The target is a DUF2513 domain-containing protein from Gammaproteobacteria.

Target sequence: MENIEKFNLTVSEILSRSYESFPSEIDFYYRDIAFSVAQYYGEDYFQDNGLNLEVICRDTMTWLEQAGYLWLRFPVGQEQSHGVRLSPKALELMNMIPTSLDQKKSIGDILLGGVKETGKLGALDAIKALLSAGVTLIGS

Starting minibinder: GETEEERKKRREKLVELLKRMLQHMIVNQKLIKQLEEKYGKGSPEVKRERESFLKEMKDLHKKNKPKIPFEEVKKKLLKSPEAFKEFIEEVKKQ

Predicted structure:
């Protein structure tokens, strides 16, 4: 089972919520993010996989901060994060209109569509485009 | 006055919230069993997780602003998932 897909959907949920509230900081429980990610797999997926998705979310928060996508006022916590906001680079990436996808919405607007409007494949495509562009913008 | 349409919409939102809480209960019970096996039933780790679960559900309730007070929901959260399912069905009938 590929953790990278779960990571990408977790990034999608974290960044879209941060984008929606920008410039206001957000707080969230990792288990709540895990619940949202589970919806991409079906109604009962969370019951069997929620704890694993919660661990993935906590690890994803660490990665997103270290990679320069998020500014955190408080360190990554055990159960939740506080004071989460998009970095300037992440905001720029979320506002991009990806030329590789055949449509005119920004990545941020695509991700806000979630399970129902955008669906799993659409969200994964958008996140892959974002992360690819992020390697160039953030550097290595 | 609230209209019939507004009451139905409000009930549907409440049912959605309660169903979400039920899923969290099921996950929490699995975690509690793991912690009890590792640390013991009366351990600080188990007590902390039980308290954390209720704080998370209280915050979820606060974010959704349902008409039902959290203290009433909390009484149901302290019971079994089966009892909570019955509570959801009662709410659907109102």
């Amino acid at each position: 089972m590929e953790n990278i897909e779960k990571f990408n959907l977790t990034v999608s949920e974290i960044l879209s919520r941060s984008y929606e509230s920008f410039p206001s900081e957000i707080d969230f429980y990792y288990r709540d993010i895990a619940f949202s990610v589970a919806q991409y797999y079906g109604e009962d997926y969370f019951q069997d996989n929620g704890l694993n998705l919660e661990v993935i979310c906590r690890d994803t928060m660490t990665w997103l901060e270290q990679a320069g996508y998020l500014w955190l006022r408080f360190p990554v916590g055990q159960e939740q994060s506080h004071g989460v906001r998009l970095s300037p680079k992440a905001l720029e990436l979320m506002n991009m209109i990806p030329t590789s996808l055949d449509q005119k919405k920004s990545i941020g607007d695509i991700l806000l569509g979630g399970v129902k409007e955008t669906g799993k494949l659409g969200a994964l495509d958008a996140i892959k485009a974002l992360l690819s562009a992020g390697v160039t913008l953030i550097g290595s | 006055g609230e209209t019939e349409e507004e009451r139905k919409k409000r009930r549907e939102k409440l049912v959605e919230l309660l169903k979400r809480m039920l899923q969290h209960m099921i996950v929490n019970q699995k975690l509690i069993k793991q912690l009890e096996e590792k640390y013991g039933k009366g351990s600080p780790e188990v007590k902390r997780e039980r308290e954390s679960f209720l704080k998370e559900m209280k915050d979820l309730h606060k974010k959704n602003k349902p008409k039902i007070p959290f203290e009433e929901v909390k009484k149901k959260l302290l019971k079994s998932p089966e009892a909570f399912k019955e509570f959801i069905e009662e709410v659907k009938k109102q």

Nothing here is measured: every structure and outcome is a computed prediction.

## Design 1: Positions 27 and 56

We begin with Val27→Ser and Glu56→Ser in the binder. Val27, on helix 1, rests against target Phe46, Gln47 and Leu51; Glu56, on helix 2, meets target Tyr29. Against the start, predicted binding is far weaker. No reliable pose emerges, so we cannot read new contacts or divide the blame.

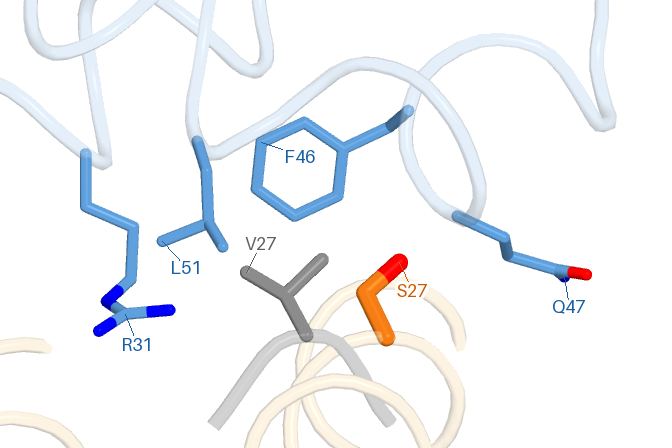
Val27→Ser, with the old side chain gray, the new one orange, and target Arg31, Phe46, Gln47 and Leu51 blue. Each close-up shows one of several predicted models, with close polar atoms joined by dashes; the text goes by what most predictions agree on, which may be fewer bonds.

## Design 2: Position 24

Back on the starting binder, His24→Ile changes a helix 1 residue touching target Arg31 and Phe46. The prediction marks it as strongly affinity-reducing, again without a trustworthy pose. Perhaps isoleucine, branched next to the backbone, fits this helical site poorly.

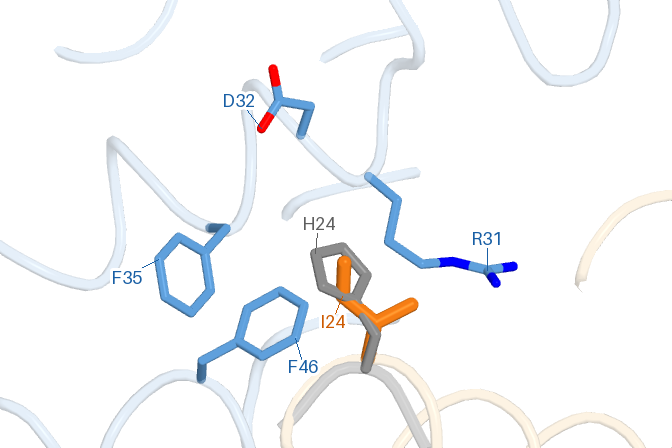
His24→Ile beside target Arg31, Asp32, Phe35 and Phe46.

## Design 3: Positions 24 and 56

Now take His24→Leu with Glu56→Met. The histidine touches target Arg31 and Phe46, the glutamate target Tyr29. The predicted binding verdict: improved, making this the current lead.

Leu24 keeps histidine's partners, while Met56 spans target Tyr29, Arg31 and Asp32. Binder Arg20 and Gln23 gain hydrogen bonds to target Ser36 and Gln47, respectively. Better nonpolar packing is plausible, though neither substitution can claim the credit alone.

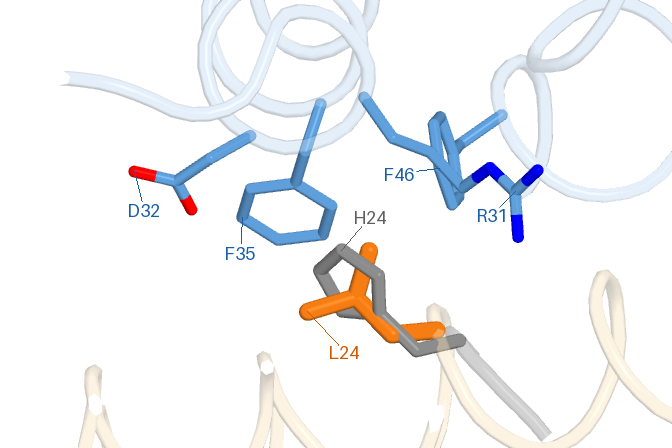
His24→Leu beside target Arg31, Asp32, Phe35 and Phe46.

## Design 4: Position 28

Asn28→Thr alters a helix 1 residue that only grazes target Arg31. Against the current lead, predicted binding is stronger, and we carry it forward. Thr28 hydrogen-bonds to that arginine, which probably outweighs the packing lost between binder Gln23 and target Gln47, and between binder Met56 and target Asp32.

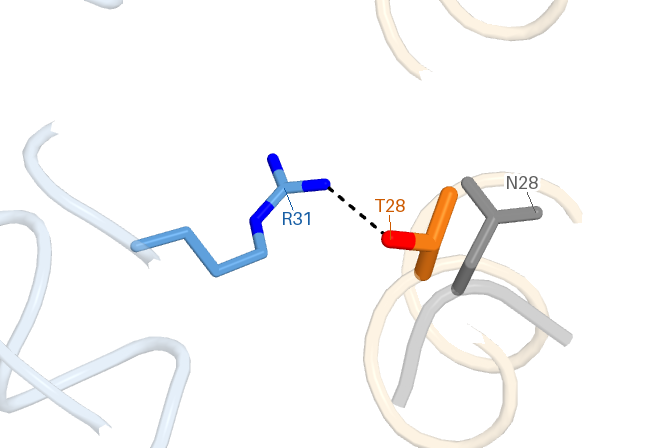
Asn28→Thr with target Arg31.

## Design 5: Positions 20 and 34

Next come Arg20→Met and Gln34→Val, both on helix 1. Arg20 forms a salt bridge with target Asp32, hydrogen-bonds to its backbone and to target Ser36, and leans on target Phe35, although the target's like-charged Arg17 is nearby. Gln34 just brushes target Leu51.

The pair is computed to be strongly affinity-reducing. Met20 keeps only Phe35, and Val34 has no lasting contact. Losing arginine's polar bonds is the likely cost, but this design doesn't isolate it.

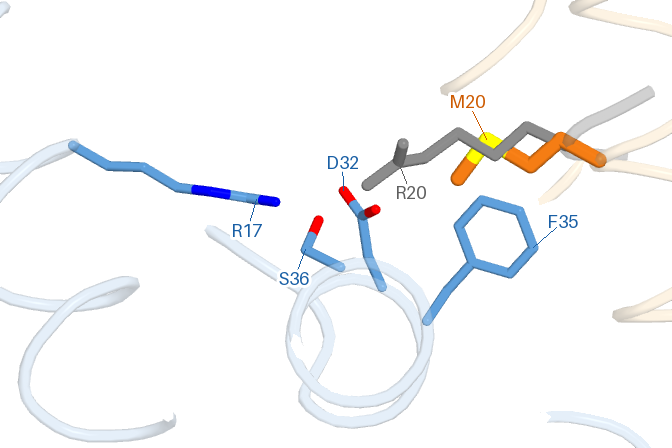
Arg20→Met among target Arg17, Asp32, Phe35 and Ser36.

## Design 6: Position 48

Arg48→Lys, on helix 2, shortens a side chain salt-bridged to target Glu79. The verdict on modelled binding: steady, so the current lead stays. Lysine makes no persistent contact, suggesting that this bridge contributes little.

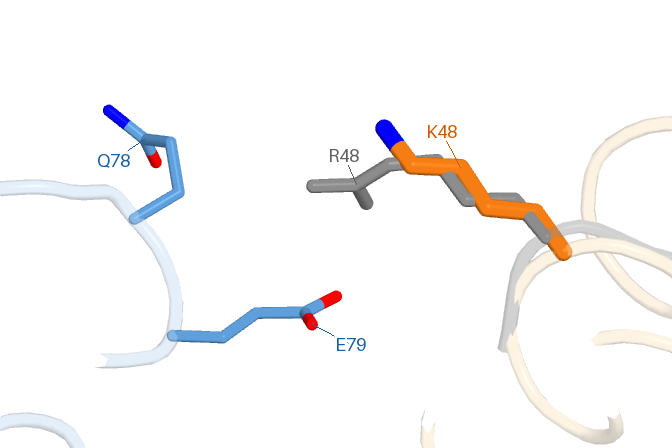
Arg48→Lys near target Gln78 and Glu79.

## Design 7: Position 27

Val27→Thr swaps a methyl for a hydroxyl where the binder meets target Phe46, Gln47 and Leu51. Compared with the current lead, expected binding is far weaker. Thr27 touches target Phe46, Gly50 and Leu51, but both it and binder Ile26 lose Gln47. Since the shape hardly changes, the likely problem is polarity in a greasy patch.

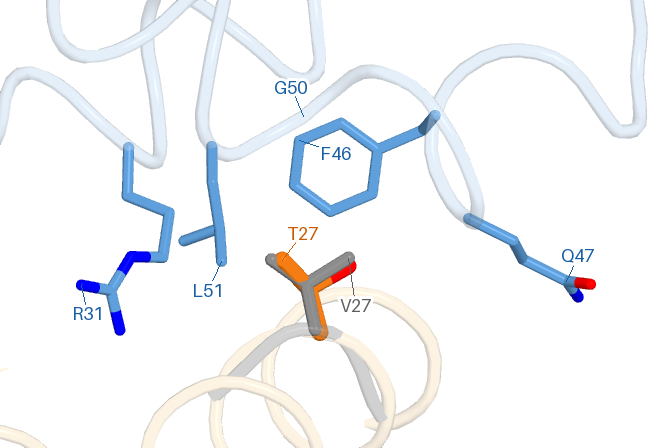
Val27→Thr with target Phe46, Gln47, Gly50 and Leu51.

## Design 8: Positions 52 and 56

On helix 2 we have Ser52→Met and Met56→Val. Ser52 hydrogen-bonds to target Glu79, and Met56 lies against target Tyr29 and Arg31. The prediction labels this pair sharply affinity-reducing.

Met52 touches Tyr29 and Glu79 without the hydrogen bond, and Val56 keeps the old partners. The binder shifts, gaining some packing, but its Arg20 loses the target's Asp32 backbone and its Gln23 loses target Phe46 and Gln47. That rearrangement may explain the drop, and either substitution could drive it.

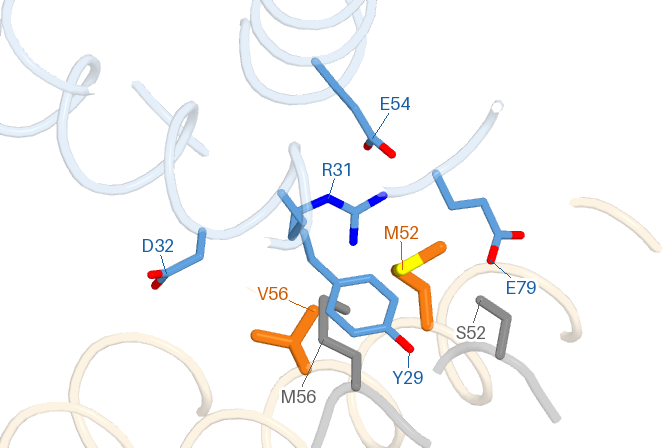
Ser52→Met and Met56→Val with target Tyr29, Arg31, Asp32 and Glu79.

## Design 9: Position 44

Pro44→Lys changes a helix 2 residue with no regular target partner. Our predicted binding verdict: steady, and the proline stays. Lysine finds no partner either, presumably because it sits too far away.

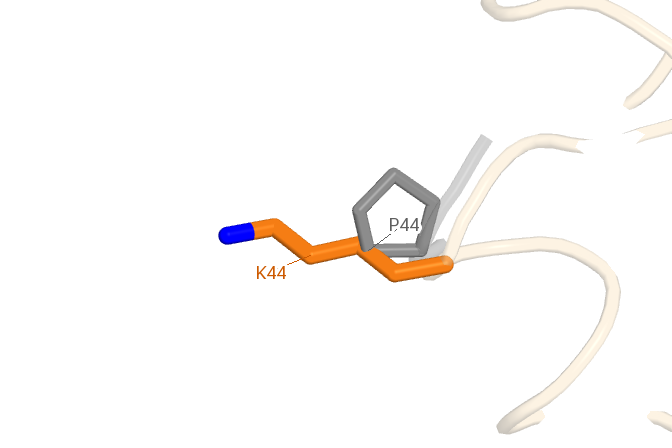
Pro44→Lys, with no target residue close enough to draw.

## Design 10: Positions 20 and 31

Consider Arg20→Ile with Leu31→Lys, on helix 1. The arginine engages target Asp32, Phe35 and Ser36; the leucine touches target Leu51. Relative to the current lead, computed binding is weaker. Lys31 still reaches Leu51, whereas Ile20 retains only Phe35, so suspicion falls on the missing arginine.

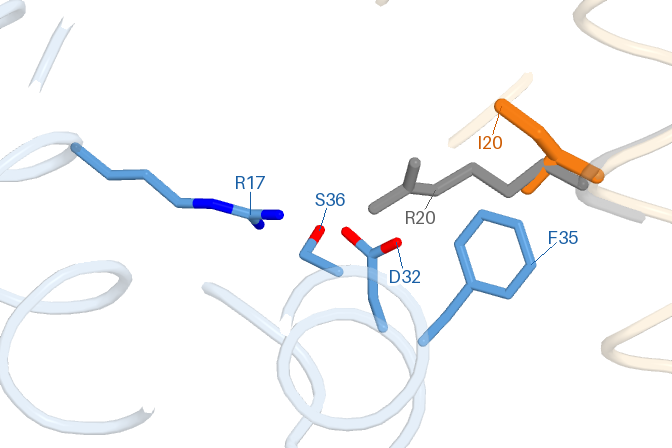
Arg20→Ile among target Arg17, Asp32, Phe35 and Ser36.

## Design 11: Position 20

Arg20→Gln changes only that arginine, the partner of target Asp32, Phe35 and Ser36. It is predicted to be affinity-reducing. Glutamine touches Phe35 and hydrogen-bonds to Asp32, but the salt bridge and the Ser36 bond disappear. Polarity alone apparently cannot replace arginine's charge and reach.

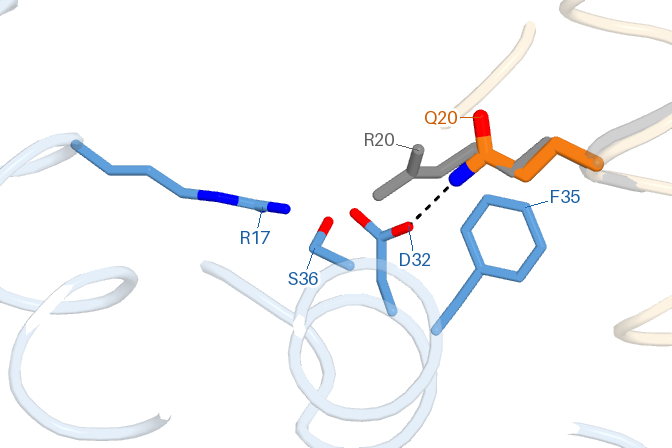
Arg20→Gln among target Arg17, Asp32, Phe35 and Ser36.

## Design 12: Positions 23 and 31

Here Gln23→Gly accompanies Leu31→Lys on helix 1. Gln23 lies against target Phe35 and Phe46 and hydrogen-bonds to target Gln47; Leu31 meets target Leu51. The modelled binding verdict: improved, and both join the current lead.

Gly23 scarcely reaches the phenylalanines, and Lys31 keeps Leu51. Binder Arg20 gains packing against target Asp32, as does binder Val27 against target Arg31. Removing a side chain may let the helix settle closer, but neither substitution is tested alone.

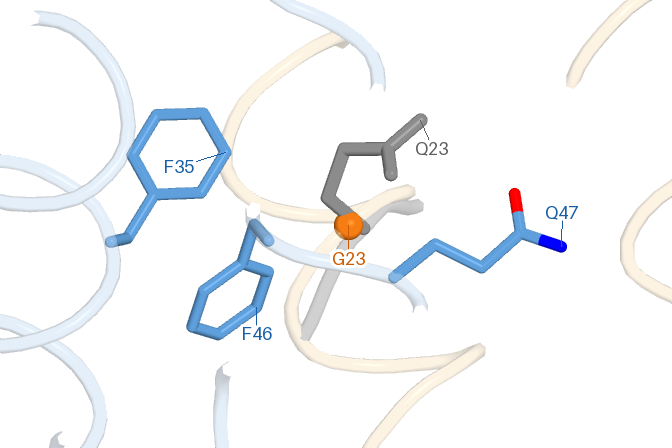
Gln23→Gly beside target Phe35, Phe46 and Gln47.

## Design 13: Positions 31 and 48

Lys31→Arg and Arg48→Lys preserve the binder's charge at its contacts with target Leu51 and Glu79, respectively. The prediction reads affinity-neutral, so neither is kept. The binder's new Arg31 still touches Leu51, while Lys48 drops the salt bridge, which again looks dispensable.

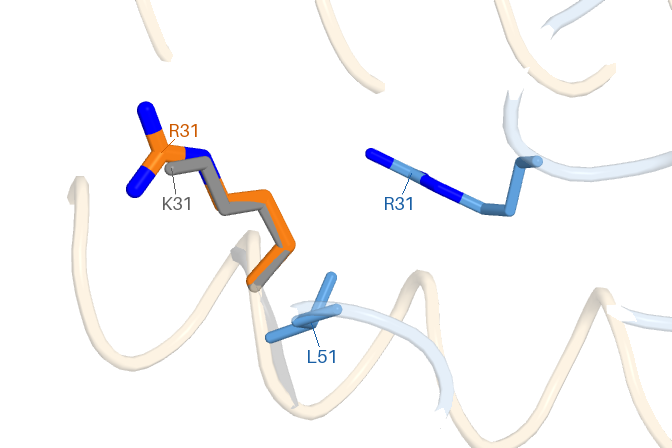
Binder Lys31→Arg with target Arg31 and Leu51.

## Design 14: Position 27

Val27→Asn replaces a valine now nestled among target Arg31, Phe46, Gln47, Gly50 and Leu51. Against the current lead, predicted binding is weaker. Asn27 hydrogen-bonds to the backbones of Phe46 and Leu51 but packs against only Phe46 and Gly50. Those bonds probably don't repay the lost packing and the cost of taking an amide out of water.

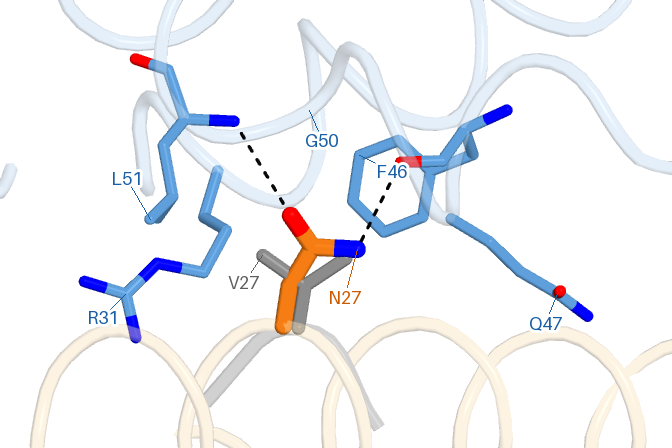
Val27→Asn among target Arg31, Phe46, Gln47, Gly50 and Leu51.

## Design 15: Position 55

Lys55→Arg changes a helix 2 residue that skims target Tyr29. The computed binding verdict: steady, leaving the current lead in place. Arginine makes the same glancing contact, so there is probably little at stake.

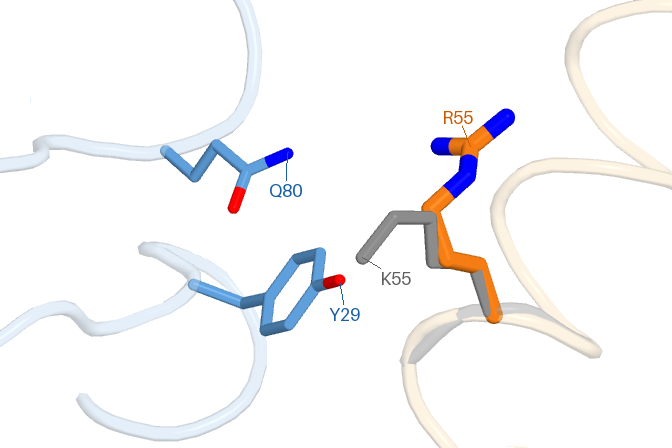
Lys55→Arg near target Tyr29 and Gln80.

## Design 16: Position 24

Leu24→Pro alters the helix 1 residue resting on target Arg31 and Phe46. Versus the current lead, modelled binding is far weaker.

Proline keeps both partners, but binder Arg20 loses its hydrogen bonds to target Ser36 and the Asp32 backbone, and binder Val27 loses target Gln47. Binder Lys31 also approaches the target's like-charged Arg31. Proline lacks a backbone NH and probably distorts the helix, outweighing a new hydrogen bond from binder Lys55 to target Tyr29.

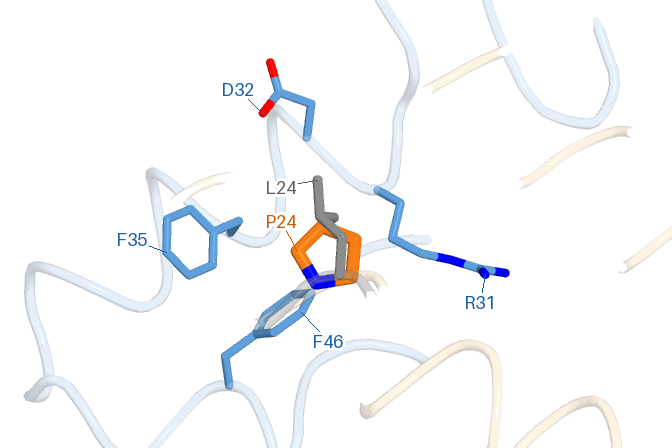
Leu24→Pro beside target Arg31, Asp32, Phe35 and Phe46.

## What this target wants

The best overall is design 12, carrying Gln23→Gly, His24→Leu, Asn28→Thr, Leu31→Lys and Glu56→Met. Its interface is confidently modelled, and its predicted binding is far stronger than the start's.

Its sequence: GETEEERKKRREKLVELLKRMLGLMIVTQKKIKQLEEKYGKGSPEVKRERESFLKMMKDLHKKNKPKIPFEEVKKKLLKSPEAFKEFIEEVKKQ

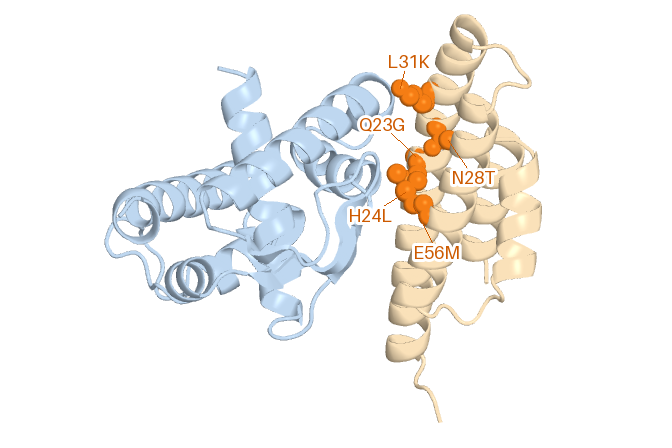
The final complex, with the target pale blue, the binder pale orange, and side chains that differ from the start as orange spheres.

On binder helix 1, the predictions favor arginine at 20 for target Asp32 and Ser36, nonpolar valine at 27 against target Phe46 and Leu51, and threonine at 28 to hydrogen-bond with target Arg31. Leu24 with Met56, and Gly23 with Lys31, are favored as pairs.

Around that core, binder Lys30 and Glu49 form salt bridges with target Asp48 and Arg31, while binder Ser52 and Asp59 hydrogen-bond to target Glu79 and Tyr29, though none is tested alone. Binder positions 44, 48 and 55 tolerate the substitutions tried.

The predictions argue against replacing binder Arg20, putting polar side chains at 27, placing isoleucine or proline at 24, or combining methionine at 52 with valine at 56.